The target is an HTH LytTR-type domain-containing protein from Bacteroidales.

Target sequence: MCQNKSIMATGFLYLNTRNELIRLDCSKIVYMEGDGNYTNIVLVNKQKVAVCMNLSNMQQFISESLRERASIFARIGKRFIVNLNFIYKVQPLLQSLVVTDGVHFTFQLGISKEALKQLKDILVGRVPDRTQINVG

Starting nanobody, numbered sequentially along the chain: EVQLVESGGGLVQAGGSLRLFCAASGFTIKYYPMAWLRQAPGKRREWVALILPSGSTFYAKSVKDRFTISRDNAKNTVSLQMNSLKPEDTAIYFCAKLDSLPGDLSLSWGQGTQVTVSS

Here is the predicted structure of the unmutated complex.
């Protein structure tokens, strides 16, 4: 009889700081924002977890720790890693990315027009100019 | 190794329906945004539909309300239900995987399956 269900395989990120071990359910991470040598991880309950690691090192750490489960996250612009499941509005002209779960949180992230145009093209069925044009 | 194998294409009369399938191997589709692309003769490849790991879907304007993308995580497959087909839908259809971390956003796609819509 198979006892362990697939729900036991949810991805967790373990952050070992000097004073504590923090275990984060990756489905509860909304976005991460780089701030010099620190990354602020923002959760669905609006709590922030600060990690002494720049965003590029955080990107590498997440990929190594979570493997395939890291694919729900994407680097958007220079300052953000965003959980793709929470994207609600991509507004390049307003330089705004709105993320929400429709219930507990809504955040508006300031991101360059160019980065958001690329994101919008991928997410809404448009492709980059070079090889994938001709939307009917 | 990542592989995407499309199937279900064929010849159909205008107004008809087809269902395309994409069998994925070498990765678990539930963690990745997945898409259908198409390329008509002499034209550039274009997006048709996108499904996010959350289940949220997006469609090109030309196919909205006629096509439905869906995913079966247990079978590791993506499907495209195509209704009210038009000659303009004639194309090779590709299943695509959106990659992100650790690198930049990029697409991988399979060999494709031909859909031909006759009047």
């Amino acid at each position: 009889m198979c006892q362990n269900k697939s729900i036991m395989a949810t991805g967790f990120l373990y952050l070992n700081t000097r004073n504590e071990l923090i275990r984060l359910d990756c489905s509860k991470i909304v976005y991460m924002e780089g701030d010099g040598n620190y990354t602020n991880i923002v959760l669905v309950n609006k709590q922030k977890v600060a990690v002494c690691m720049n965003l590029s090192n955080m990107q590498q750490f997440i990929s190594e720790s979570l493997r395939e489960r890291a694919s729900i996250f994407a680097r958007i612009g220079k300052r953000f890693i965003v959980n793709l499941n929470f994207i609600y509005k991509v507004q390049p002209l307003l330089q705004s990315l709105v993320v929400t779960d429709g219930v507990h949180f809504t955040f508006q992230l300031g991101i360059s027009k160019e980065a958001l145009k690329q994101l919008k093209d991928i997410l809404v069925g448009r492709v980059p100019d070079r090889t994938q044009i001709n939307v009917g | 190794e990542v592989q995407l194998v499309e199937s279900g294409g064929g010849l159909v009369q205008a107004g008809g329906s087809l269902r395309l399938f994409c069998a994925a191997s070498g990765f678990t589709i539930k963690y990745y945004p997945m898409a259908w692309l198409r390329q008509a003769p002499g034209k550039r490849r274009e997006w048709v539909a996108l499904i996010l790991p959350s289940g949220s879907t997006f469609y090109a304007k030309s196919v909205k309300d006629r096509f439905t993308i869906s995913r079966d995580n247990a079978k590791n497959t993506v499907s495209l239900q195509m209704n009210s087909l038009k000659p303009e839908d004639t194309a090779i259809y590709f299943c695509a995987k959106l990659d992100s971390l650790p690198g930049d956003l990029s697409l991988s796609w399979g060999q494709g399956t031909q859909v031909t819509v006759s009047s």

All structures are computed, and each outcome comes from comparing predicted interfaces rather than from measurement.

The first candidate carries Y59R in CDR2 and ranks level with the starting design, which remains the baseline. Neither tyrosine nor arginine keeps a consistent contact with the target, which probably explains why the added charge matters little.

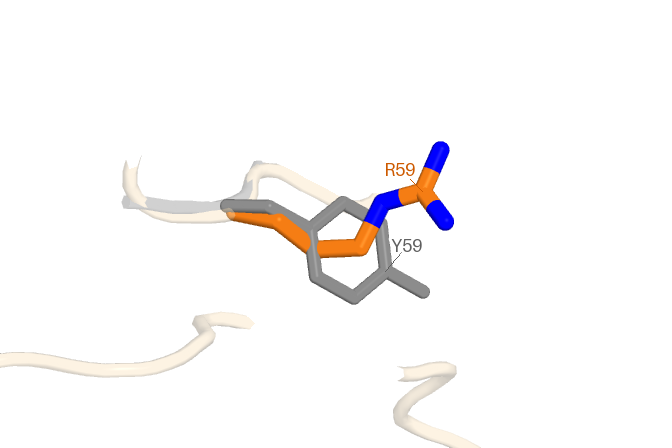
Y59R, with the old binder overlaid on the new pose, the old side chain gray and the new one orange; target residues, otherwise blue, are too distant to be drawn. The close-ups each come from a single predicted structure, whose polar contacts are dashed; the discussion ignores those that don't recur across predictions.

With L105V in CDR3, the modelled interaction gets weaker, and the edit is dropped. Leu105 rests against target Ile122, whereas the valine variant cannot be placed reliably on the target. The shorter, β-branched side chain may fit this hydrophobic spot poorly.

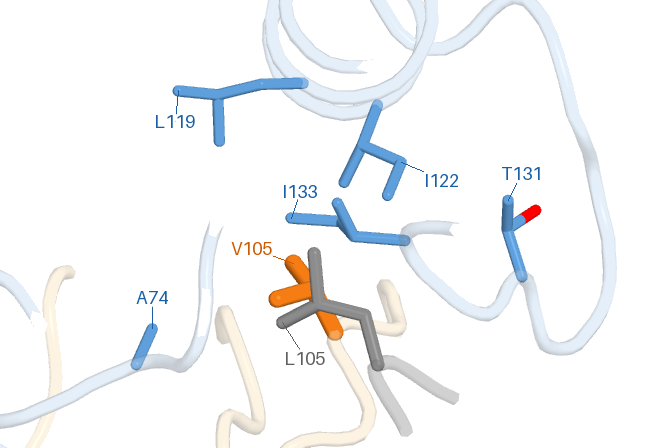
L105V with target Ala74, Leu119, Ile122, Thr131 and Ile133.

The CDR1 edit Y32H outperforms the baseline in silico and is carried forward. Tyr32 lies against target Glu68 and Ser71, while His32 keeps only the Ser71 contact. Elsewhere, binder Leu101 gains a backbone-to-backbone hydrogen bond with target Phe73, suggesting that the smaller ring lets CDR3 settle more favorably.

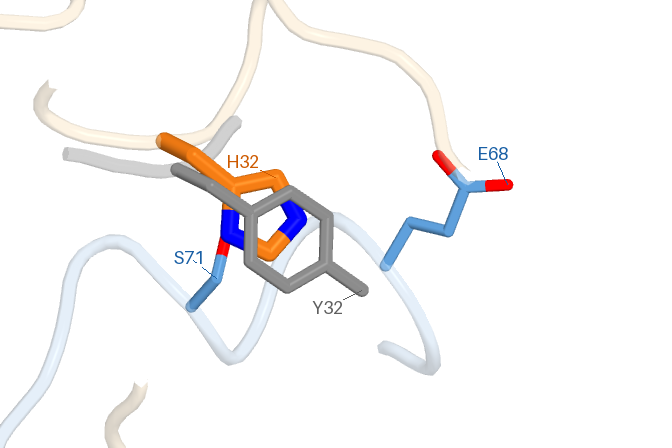
Y32H with target Glu68 and Ser71.

Pairing Y31R in CDR1 with L52I in CDR2 makes predicted affinity much lower, and neither edit is kept. In the baseline, Tyr31 packs against target Glu68 and Arg69 and hydrogen-bonds to the latter, while Leu52 only grazes target Leu84 and Asn85. The candidate has no dependable pose. An arginine could be repelled by target Arg69, but the two edits are not separated.

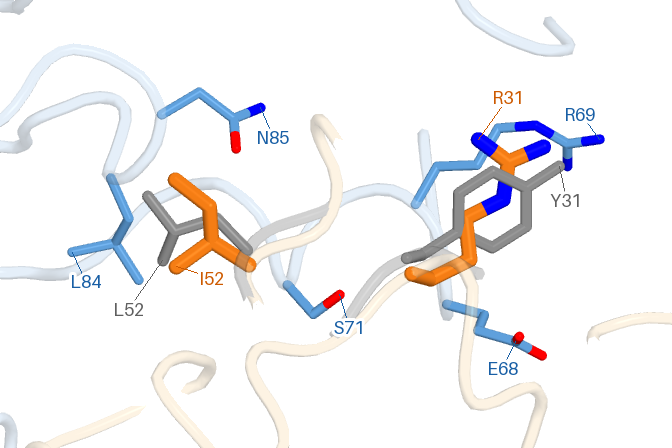
Y31R and L52I with target Glu68, Arg69, Ser71, Leu84 and Asn85.

A candidate combining I29V, H32Y and P33D in CDR1 ranks far lower and is discarded. Beforehand, Ile29 has no stable target contact, His32 meets target Ser71, and Pro33 brushes target Ser71 and Leu84. Afterwards, the binder's placement is too uncertain to assign contacts. Undoing the histidine edit and putting a carboxylate near a nonpolar leucine may both contribute.

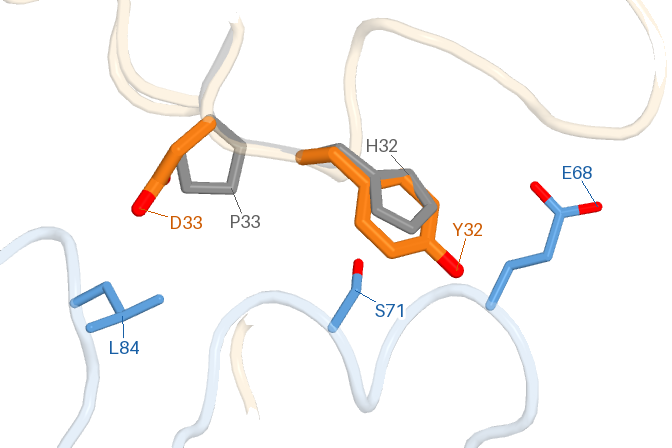
P33D and H32Y, overlaid on the earlier design's pose, with target Glu68, Ser71 and Leu84.

S100T in CDR3 leaves predicted affinity essentially unchanged, so the baseline stands. Ser100 hydrogen-bonds to the target backbone at Ser71 and Phe73 and touches Ala74. Thr100 gives up the Phe73 bond but adds packing against Ser71, apparently an even trade for a side chain that keeps the hydroxyl and adds a methyl group.

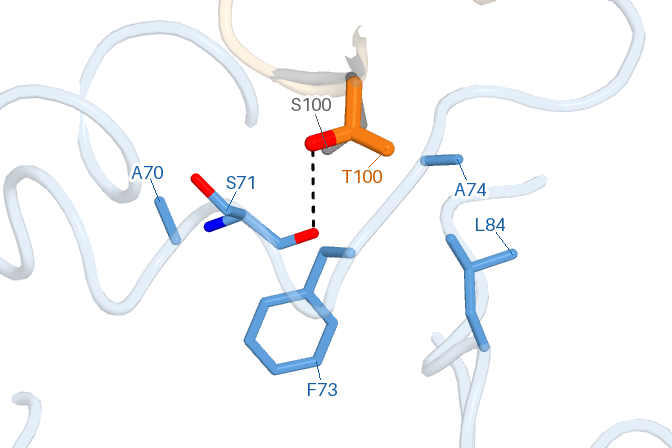
S100T with target Ala70, Ser71, Phe73, Ala74 and Leu84.

When S100T is joined by K30E in CDR1 and L98W in CDR3, the modelled interaction gets stronger, and all three edits enter the baseline. Leu98 only skims target Leu84, Ile122 and Leu123, whereas the larger Trp98 packs against both leucines. Thr100 bonds to and rests on target Ser71, binder His32 picks up contact with target Glu68, and position 30 has no lasting contact in either form. Fuller coverage of the hydrophobic patch is a plausible explanation, although no single edit can be credited.

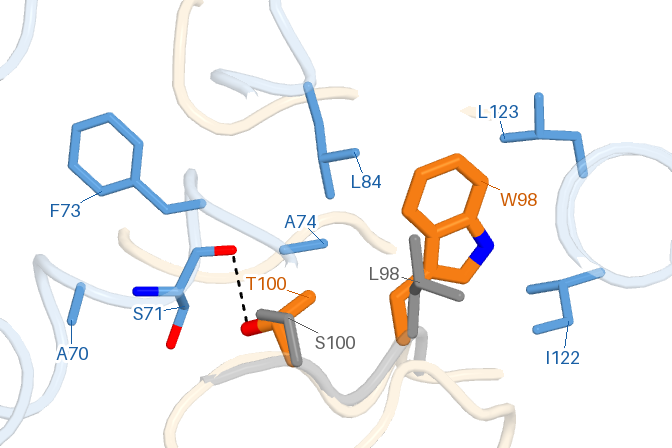
S100T and L98W with target residues including Ser71, Leu84, Ile122 and Leu123.

The next candidate, P33M in CDR1 with the reversion W98L, ranks higher and becomes the baseline. Where Pro33 made only glancing contact, Met33 lies against target Leu84 and Leu123, the pair that Trp98 covered, and the restored Leu98 still meets Leu123. Binder His32, Thr100 and Leu101 each lose some packing. Flexible methionine plus leucine may fit the patch better than proline plus tryptophan.

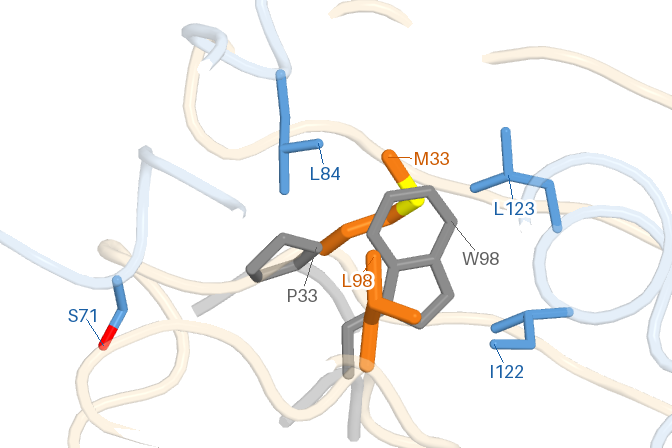
W98L and P33M with target Ser71, Leu84, Ile122 and Leu123.

Together, the CDR3 edits L105I and S108F underperform by a wide margin in silico and are set aside. Leu105 contacts target Leu119 and Ile122; Ile105 loses Leu119 and forms a backbone hydrogen bond to target Thr131. Phe108 keeps the serine's contact with target Ile133 and adds Val135. The pose shifts, gaining contacts with the target's C-terminal tail but losing others, including the backbone bond from binder Leu101 to target Phe73. The tail contacts seem a poor substitute.

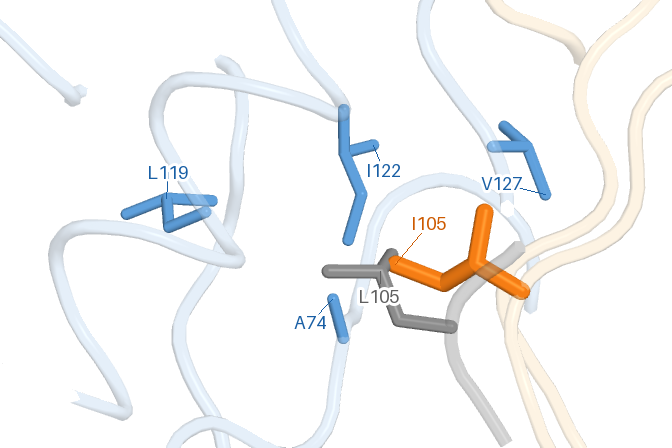
L105I with target Ala74, Leu119, Ile122 and Val127.

For T28H and Y31F in CDR1 with P102A in CDR3, predicted affinity is lower, and the baseline is retained. His28 preserves the threonine's hydrogen bonds to target Glu68 and adds packing. Phe31 packs as tyrosine did but, lacking the hydroxyl, loses the bond to target Arg69. Ala102 loses the proline's backbone bond to target Gln59, and neighboring binder Leu101 lets go of target Gln59 and Phe73, although binder Thr100 gains a bond to Phe73. The losses in either loop could be responsible.

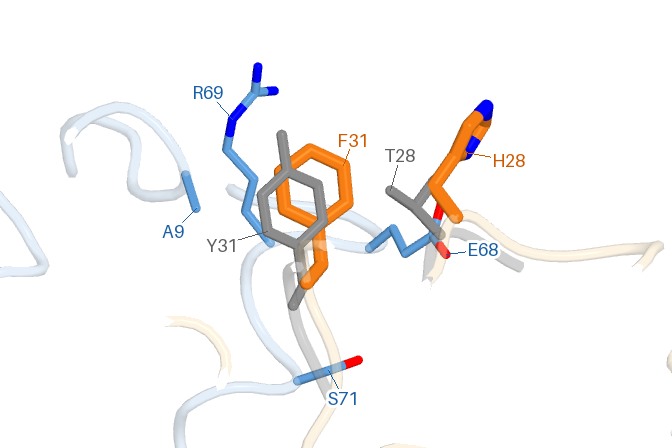
Y31F and T28H with target Ala9, Glu68, Arg69 and Ser71.

L50Y in CDR2 strengthens the modelled interaction and is adopted. Leu50 makes no persistent contact, but Tyr50 packs against target Leu123 and hydrogen-bonds to its backbone. Tyrosine appears to suit the site because its ring reaches the nonpolar side chain while its hydroxyl finds a polar partner.

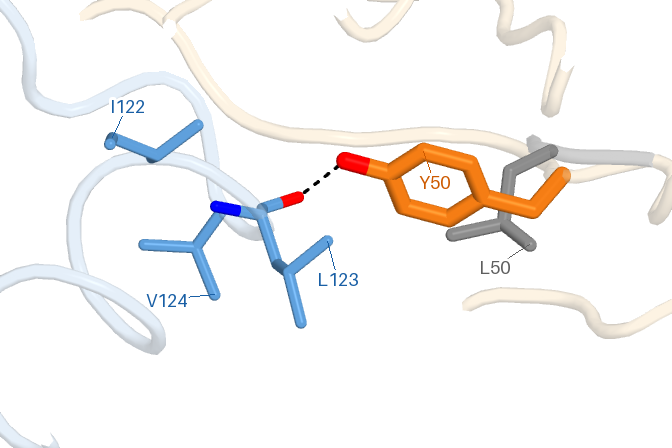
L50Y with target Ile122, Leu123 and Val124.

Combining Y50V with the CDR3 edits L101Q and S108Y gives a candidate that ranks much lower and is not kept. Val50 loses the hydrogen bond to target Leu123 and scarcely reaches that residue. Polar Gln101 retains neither the leucine's packing against target Gln59, Ala70 and Phe73 nor its backbone bond to Phe73. Position 108 remains marginal, grazing target Gln132 instead of Ile133. Weakening two anchors at once probably explains the drop, though their shares are unknown.

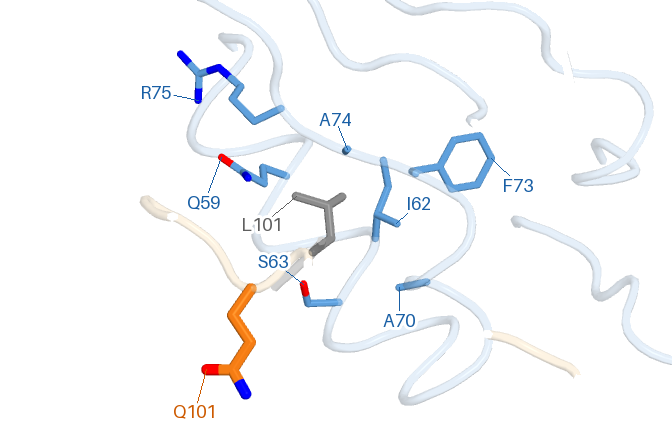
L101Q with target residues including Gln59, Ile62, Ala70 and Phe73.

With the reversions H32Y and Y50L plus L52H in CDR2, predicted affinity falls sharply, and the baseline holds. Tyr32 touches target Glu68 and Ser71 but lacks the hydrogen bond that His32 now makes to Ser71. Leu50 disengages from target Leu123, and His52 only brushes target Asn85, against which Leu52 had packed. The result is consistent with undoing two favorable edits, leaving the effect of His52 unresolved.

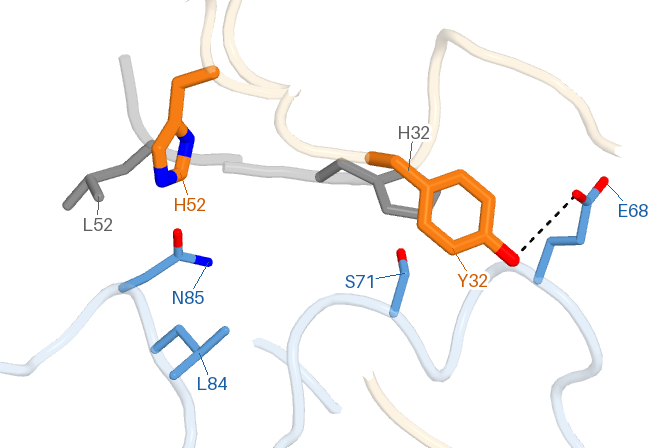
H32Y and L52H with target Glu68, Ser71, Leu84 and Asn85.

The CDR1 edit Y31W performs about as well as the baseline in silico and is not carried forward. Trp31 keeps the packing against target Glu68 and Arg69 without the tyrosine's hydrogen bond to Arg69. Its broader ring may compensate for the missing bond.

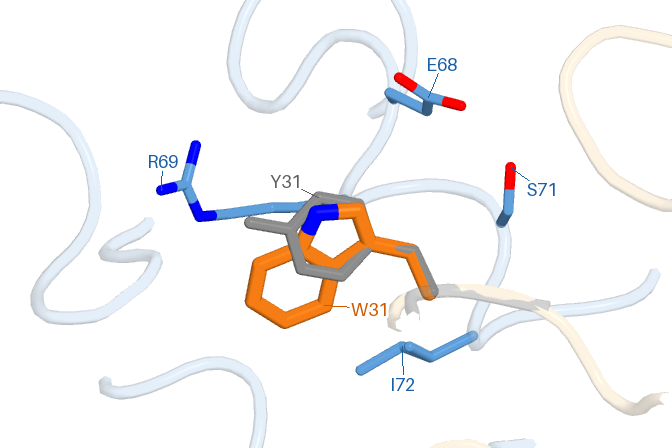
Y31W with target Glu68, Arg69, Ser71 and Ile72.

Y50M in CDR2 ranks lower, so tyrosine stays. Met50 hardly touches target Leu123 and cannot supply the hydroxyl's bond to its backbone; a salt bridge between binder Arg45 and target Asp129 also disappears. As with leucine and valine, hydrophobicity alone seems insufficient here.

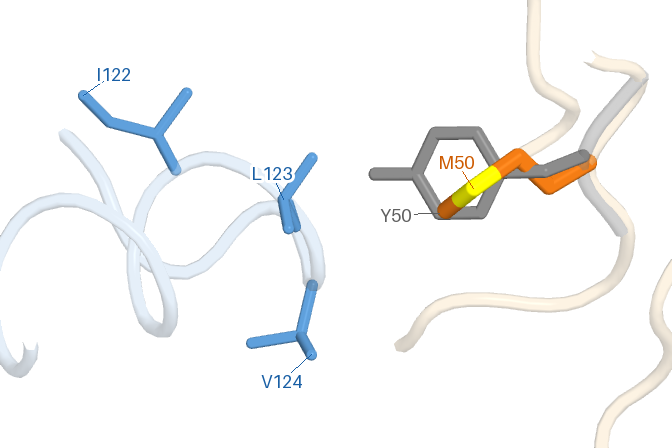
Y50M with target Ile122, Leu123 and Val124.

The best design overall carries K30E, Y32H, P33M, L50Y and S100T. It ranks far higher than the starting nanobody, and its interface is predicted with confidence.

Final sequence: EVQLVESGGGLVQAGGSLRLFCAASGFTIEYHMMAWLRQAPGKRREWVAYILPSGSTFYAKSVKDRFTISRDNAKNTVSLQMNSLKPEDTAIYFCAKLDTLPGDLSLSWGQGTQVTVSS

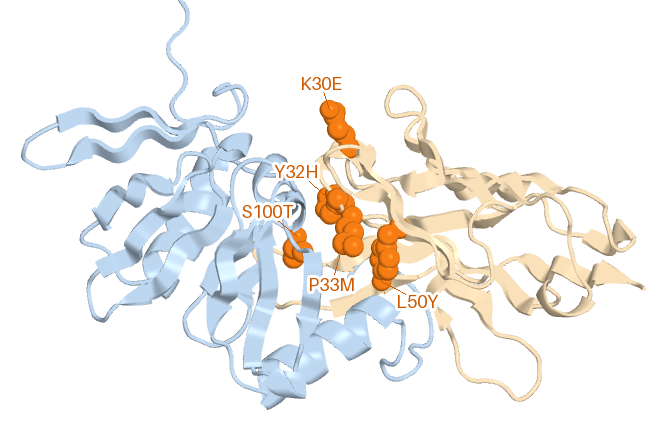
The final complex, with the target pale blue, the binder pale orange and the side chains that differ from the start as orange spheres.

Against this target, the predictions favor a binder that combines hydrophobic packing with hydrogen bonds to the target backbone. Around target Glu68, Arg69 and Ser71, they favor a hydrogen-bonding residue such as Thr28, tyrosine or tryptophan at binder position 31, and histidine over tyrosine at 32. The target's Leu84 and Leu123 patch suits nonpolar Met33 and Leu98 together, with Tyr50 supplying both a ring and a hydroxyl. In CDR3, serine or threonine serves at 100, Leu101 and Pro102 hold the target's Gln59 and Phe73 region, and Leu105 covers target Leu119 and Ile122. Binder residues 52 to 54 meet target Asn85, while framework Arg45 and Trp47 engage target Asp129 and Val124, respectively.

The predictions disfavor aliphatic side chains at binder position 50 and valine at 105. Arg31, Asp33, Gln101, Ala102, Ile105 and bulky aromatics at 108 also warrant caution, although each appears only alongside other edits in lower-ranking candidates.